Client: My target is a muskelin N-terminal domain-containing protein from Bilateria: WHLGGSDYSAESRALSYTVYKWSSYSSTYLPENILVDKPNDQSSRWSSESNYPPQFLILKLERPAIVQNITYGKYEKTHVCNLKKFKVFGGMSEENMTELLSSGLKNDFNKETFTLKHKIDEQMFPCRFIKIVPLMSWGPSFNFSIWYIELHGVEDPDVVQPCLNWYSKVSLF

My starting design is a 63-residue minibinder: MSEKKRAKLQAQAQDLLKNAARFLKRVAAEAGSSSEEEAEENREILKQVLEELKDIMREMKKR

Co-folded model of the target and the binder:
Amino acid sequence: WHLGGSDYSAESRALSYTVYKWSSYSSTYLPENILVDKPNDQSSRWSSESNYPPQFLILKLERPAIVQNITYGKYEKTHVCNLKKFKVFGGMSEENMTELLSSGLKNDFNKETFTLKHKIDEQMFPCRFIKIVPLMSWGPSFNFSIWYIELHGVEDPDVVQPCLNWYSKVSLF
Amino acid sequence: MSEKKRAKLQAQAQDLLKNAARFLKRVAAEAGSSSEEEAEENREILKQVLEELKDIMREMKKR
């Protein structure tokens, strides 16, 4: 670990989170099911009640972090409820979030990792909350499902605290 | 397990059928404008629905 070289020595790691809020869920497909990667279990997923907006999950990080990547785990077969289009938002509060990604999953069964926006005007910004907003499933008119989510990034206080200090000053203006 | 798990599987089947019914209503509403590509996609969607329903029903019969 090198404090003077934090950009090069900051370690990206899996970030711990809980499922904090959700728009809806259907049947036994509870929001917390996304915490466990069980690709051979069709029921180990969150499913929204419908495809009518708004549909979302809000994840709360255990600690503030610079969130660099999101990984979607999938069911072992193609599925009509997999996300063809989605957005990811992040920020320090539910009320003040920035769009970090607008993308979609391939219609297959392979995990996919996406880089999230983590800079604004060359300044890294921290998140305590990540919001996932499904917009379209691969089966038109089907509800949305997510089987598994990993988040990766930097939570080292020496890296994150300066970003928190900056963020709190600009957000309170 | 038995009764609680059976109720959960029944709820999963009902959820699947509800969403399939909504899908079929959309297909019917678009029947006059569907292309050959859309028809093939719809058949694949129905195949996935039927396979999942079959799996749920199979699980309900185990005990």
């Amino acid at each position: 670990w090198h404090l003077g070289g934090s950009d090069y020595s900051a370690e990206s790691r899996a970030l711990s989170y809980t499922v904090y809020k959700w728009s809806s869920y259907s049947s036994t497909y509870l929001p917390e099911n996304i915490l466990v990667d069980k690709p051979n279990d069709q029921s180990s997923r969150w499913s929204s009640e419908s495809n009518y907006p708004p549909q979302f999950l809000i994840l709360k990080l255990e600690r503030p972090a610079i969130v660099q990547n999101i990984t979607y785990g999938k069911y072992e077969k193609t599925h009509v409820c997999n996300l063809k289009k989605f957005k990811v938002f992040g920020g320090m509060s539910e009320e003040n979030m920035t769009e970090l990604l607008s993308s979609g999953l391939k219609n297959d069964f392979n995990k996919e990792t996406f880089t999230l926006k983590h800079k604004i005007d060359e300044q890294m910004f921290p998140c305590r909350f990540i919001k996932i907003v499904p917009l379209m499933s691969w089966g038109p008119s089907f509800n949305f499902s997510i089987w598994y989510i990993e988040l990766h990034g930097v939570e080292d206080p020496d890296v994150v605290q300066p970003c928190l200090n900056w963020y709190s000053k600009v957000s309170l203006f | 397990m038995s009764e609680k798990k059976r109720a959960k599987l029944q709820a999963q089947a009902q959820d699947l059928l509800k969403n399939a019914a909504r899908f079929l209503k959309r297909v019917a509403a678009e029947a006059g404008s569907s292309s050959e590509e859309e028809a093939e996609e719809n058949r694949e969607i129905l195949k996935q629905v039927l396979e999942e329903l079959k799996d749920i029903m199979r699980e309900m019969k185990k005990r």

What is the site like?

Consultant: It is made of target loops, including T28 and Y29, Q42 and S43, the stretch from K77 to C81, and W138 to N143. The binder meets them with two helices. All structures and binding outcomes here are computed, not measured.

Client: Does the binder's Q12G mutant lose affinity?

Consultant: Yes, a large loss is predicted. Q12, on helix 1, hydrogen-bonds to target T28 and Q42 and lies against Y29. Glycine has no side chain to do this, and the mutant finds no reliable placement.

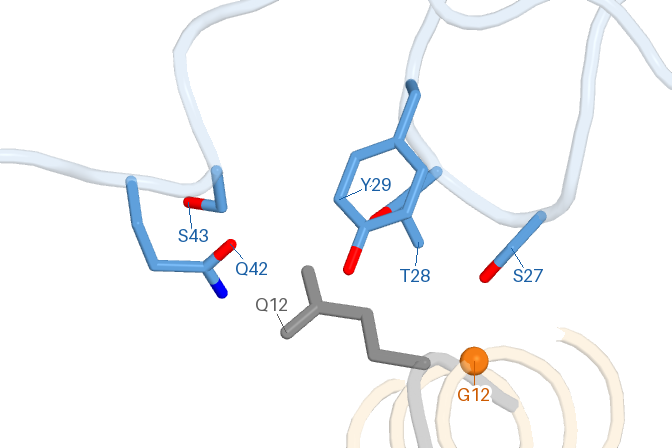
Q12G near target T28, Y29 and Q42, with the old side chain gray, the new orange and target residues blue. Dashes in these pictures mark polar contacts in a single prediction; the text goes by what most predictions agree on, which may be fewer bonds.

Client: Is V49A worth synthesizing for tighter binding?

Consultant: No, it is predicted to bind worse. V49, on helix 2, rests against target F142, which alanine only grazes. In this setting, new contacts elsewhere apparently don't compensate.

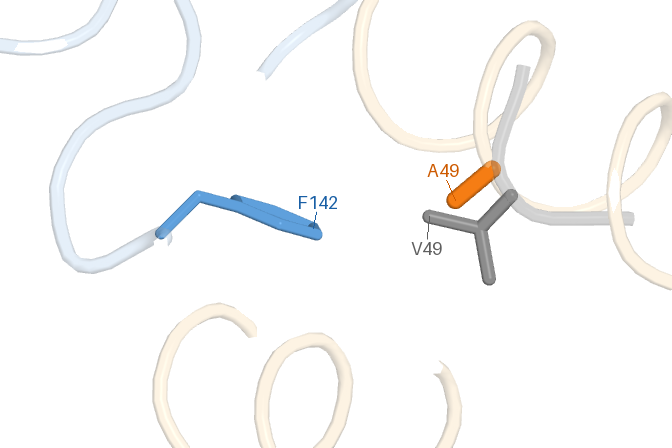
V49A beside target F142.

Client: Is I45T a gain, a loss or neutral?

Consultant: Neutral, by prediction. On helix 2, isoleucine touches target V80, G139 and F142, while the smaller, more polar threonine touches P140 and F142. Binder F23 also reaches P140, so the changes may balance.

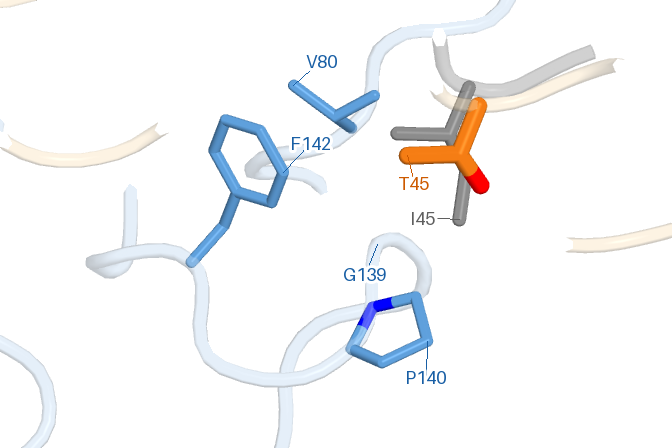
I45T with target V80, G139, P140 and F142.

Client: Do N19Q, R26M and V49A together cost affinity?

Consultant: No, predicted affinity rises, and this mutant becomes the baseline. On helix 1, the longer Q19 still lies against target F142 and N143, but now hydrogen-bonds to N143's backbone. M26 gives up arginine's bond to target S141 and keeps nonpolar contact with P140. A49 now sits against F142, and binder R22 adds a bond to target N143. No single substitution can take the credit.

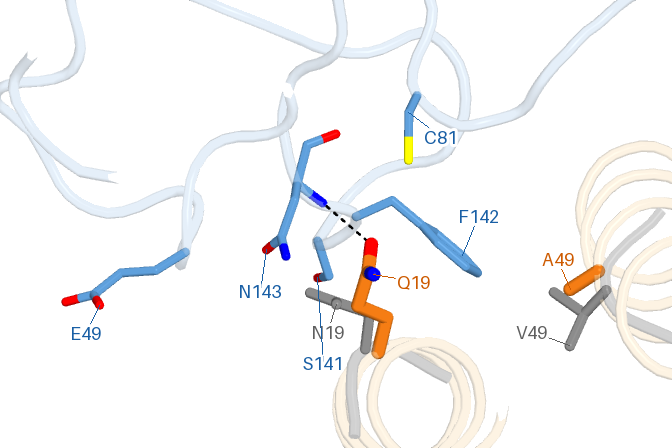
N19Q and V49A near target S141, F142 and N143.

Client: Should I make D15Q with R22M and M26R?

Consultant: No, expect much weaker binding. On helix 1, Q15 keeps aspartate's hydrogen bond to target S26, but M22 loses arginine's bonds to S141 and N143. R26 touches target S141 instead of P140, and binder F23 leaves P140 too. The weakened hold on this loop may be responsible.

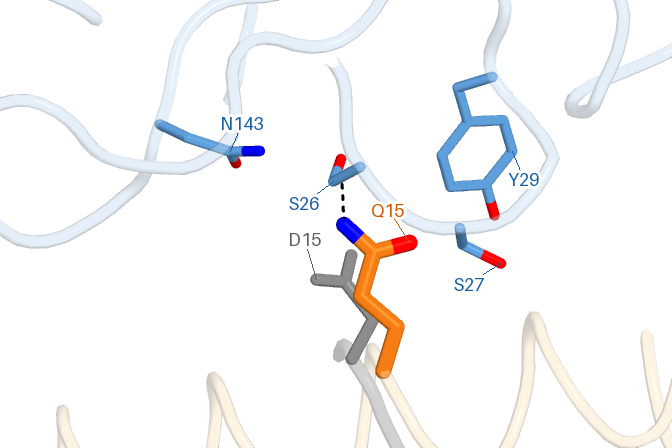
D15Q near target S26, S27 and Y29.

Client: How would you label I45T on the current baseline?

Consultant: A predicted gain, so it carries forward. Threonine keeps contact with target F142 and drops G139. Binder Q48 gains hydrogen bonds to target T78, and E52 gains one to V80's backbone while losing its salt bridge to target R45. Since I45T was neutral earlier, its benefit probably depends on how the surrounding interface settles.

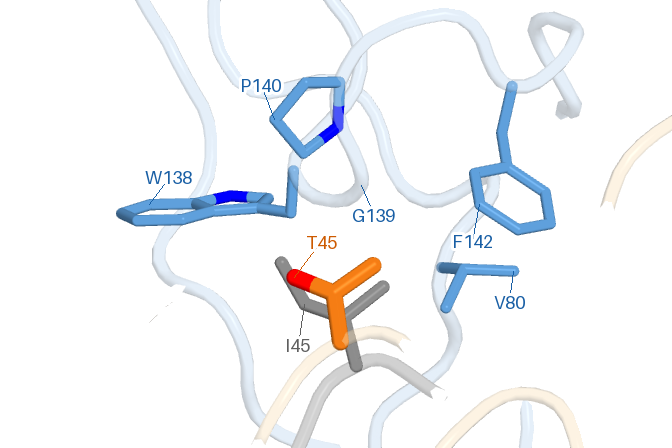
I45T with target V80, G139, P140 and F142.

Client: Does combining Q12N, Q19R and F23Y weaken binding?

Consultant: Yes, sharply in the prediction, which yields no dependable complex. The substitutions shorten the amide serving target T28 and Q42, put a charge beside N143, and add a hydroxyl to the ring against P140 and F142. Their effects can't be separated.

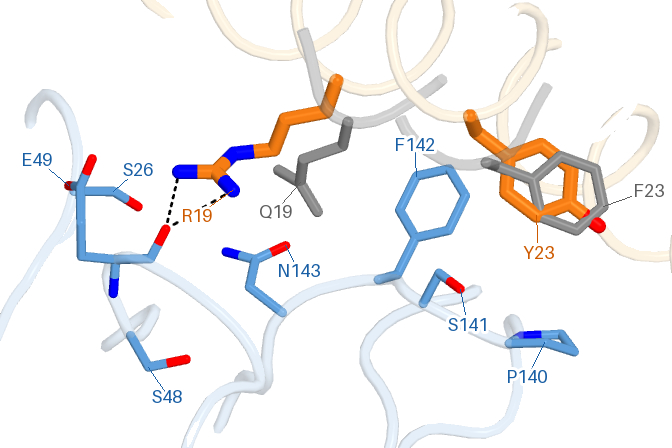
Q19R and F23Y near target P140, F142 and N143.

Client: Is D15Q with R22M and F23L worth making?

Consultant: No, predicted binding is far worse, and the placement is uncertain. In the baseline, D15 bonds to target S26, R22 bonds to S141 and N143, and F23 covers P140 and F142. Methionine can't replace arginine's donors and leucine offers less surface, so either may contribute.

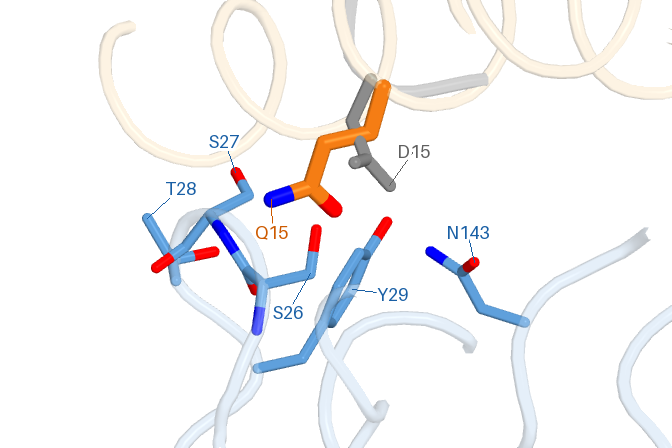
D15Q, laid onto the earlier design's pose, near target S26 and S27.

Client: Gain, loss or neutral for Q12W, D15H and Q19H?

Consultant: A large predicted loss, with no trustworthy pose. Rings replace the polar side chains that bond to target T28, Q42, S26 and N143. They may fit those partners poorly, but that is an inference.

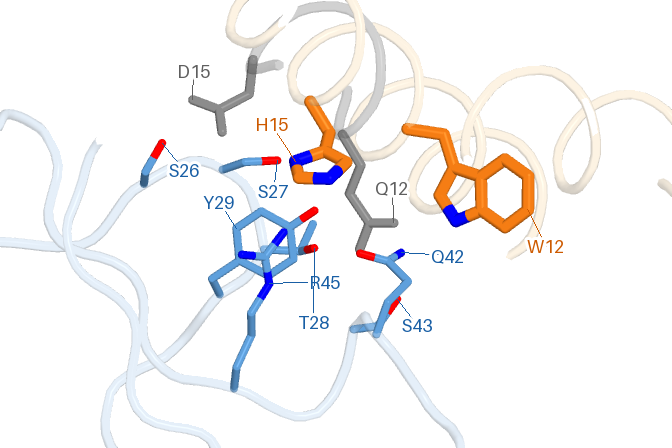
Q12W and D15H, laid onto the earlier design's pose, near target S26, T28 and Q42.

Client: Does Q12G lose affinity on this baseline?

Consultant: No, predicted affinity is preserved, though Q12 stays in the baseline. The bonds to target T28 and Q42 disappear, and glycine merely brushes Y29. Perhaps the improved interface elsewhere now holds the binder in place, which the starting design could not manage.

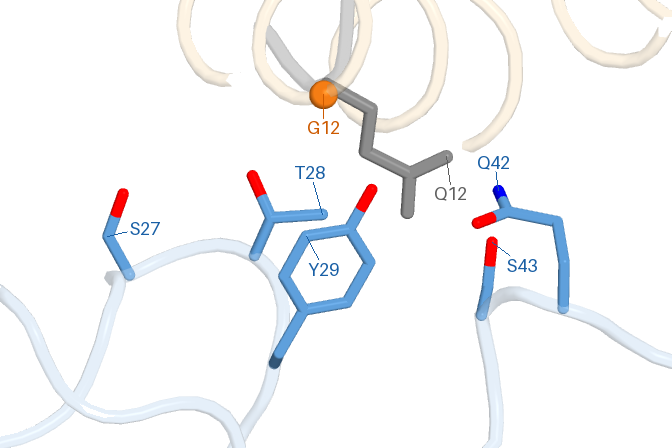
Q12G near target T28, Y29 and Q42.

Client: Is R22M alone worth synthesizing?

Consultant: No, it is expected to bind far worse. Arginine hydrogen-bonds to target N143 and the backbone of S141, whereas methionine hardly reaches S141. Those bonds appear important, and losing them could also account for the earlier mutants containing R22M.

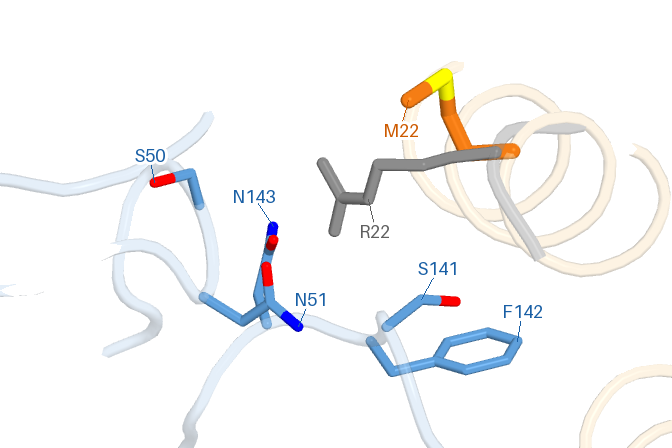
R22M near target S141, F142 and N143.

Client: What label fits A11L, E52N and R63P together?

Consultant: A predicted gain, making this the baseline. On helix 1, A11 scarcely meets target S27, while the larger leucine rests on T28. On helix 2, N52 gives up glutamate's bond to target H79 but bonds to the backbone of T78 as well as V80, a role that suits a short amide. Terminal position 63 has no lasting contact either way. Binder L16 also reaches target F142, and D55 engages Y75 and K77. The gain belongs to the set.

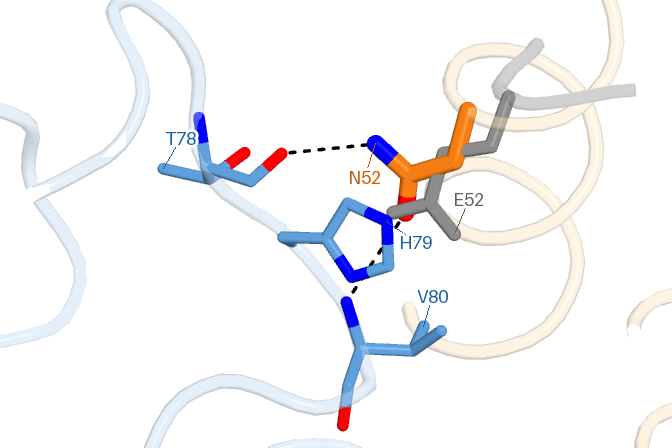
E52N with target T78, H79 and V80.

Client: Does N52T cost affinity?

Consultant: Yes, the predicted loss is large. Threonine still touches target H79 but loses the backbone bonds to T78 and V80, probably because its short, branched side chain can't span them. Binder L11 and L16 also lose their packing against the target.

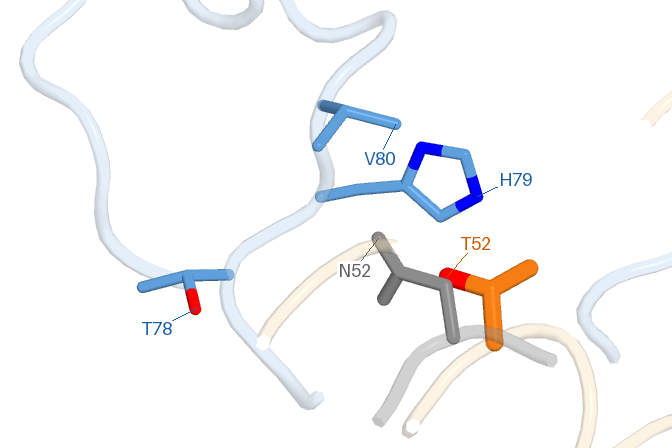
N52T with target T78, H79 and V80.

Client: Should I synthesize L16M with A20I and I56L?

Consultant: Probably not; predicted binding looks unchanged. On helix 1, position 16 moves from target F142 to V80, and position 20 stays on F142. On helix 2, position 56 stays on target Q42. These nonpolar exchanges seem to rearrange packing without improving it.

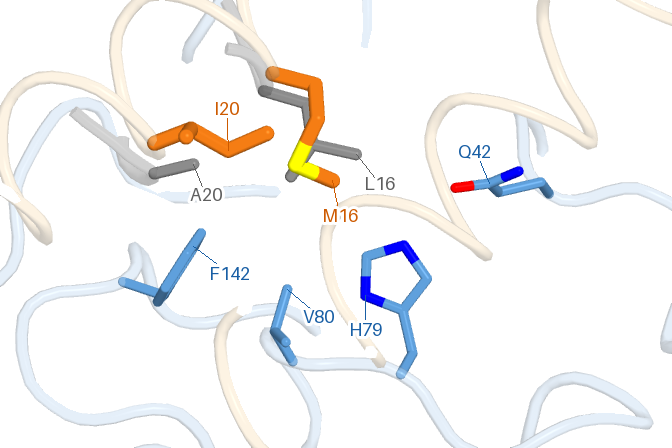
L16M and A20I near target V80 and F142.

Client: How do you label Q10R, K25R and E51D together?

Consultant: Neutral in the models. Positions 10 and 25, on helix 1, stay clear of the target. D51, on helix 2, forms a salt bridge to target K77 that glutamate lacked. It brings no evident benefit, perhaps because binder D55 already engages that lysine.

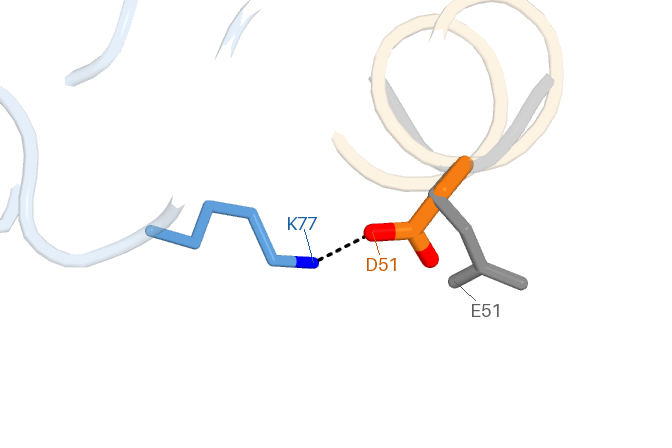
E51D beside target K77.

Client: Does Q48V lose affinity?

Consultant: No, modelled affinity holds steady, and the baseline stands. Valine loses glutamine's hydrogen bonds to target T78 and V80 but still packs against T78, H79 and V80. Filling that space may be enough.

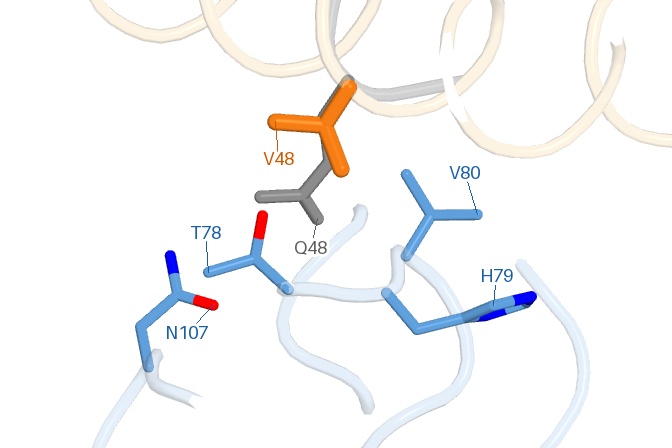
Q48V with target T78, H79 and V80.

Client: Which design is best overall?

Consultant: The one carrying A11L, N19Q, R26M, I45T, V49A, E52N and R63P. It is predicted to bind far better than the start, with a confidently modelled interface. Its sequence is: MSEKKRAKLQLQAQDLLKQAARFLKMVAAEAGSSSEEEAEENRETLKQALENLKDIMREMKKP

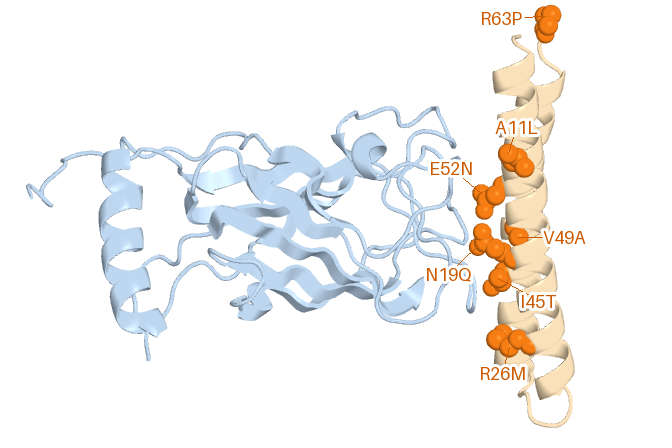
The final complex, with the target pale blue, the binder pale orange and side chains that differ from the start as orange spheres.

Client: What does this target want from a binder?

Consultant: The predictions favor nonpolar cover for target P140 and F142, with hydrogen bonds to the loops around it. Binder L16, A20, F23, M26, T45 and A49 supply that cover, although the small residues at 45 and 49 pay off only in context. The clearest preferences are arginine at binder position 22, bonding to target S141 and N143, and asparagine at 52, bonding to the backbone of target T78 and V80.

The best design also has binder Q19 at target N143, L11 on T28 and D55 at K77, none tested alone. Binder Q12 is worth keeping because the starting interface appears to depend on it, while position 48 accepts glutamine or valine. The predictions argue against methionine at 22, threonine at 52, and replacing several of helix 1's polar contacts at once.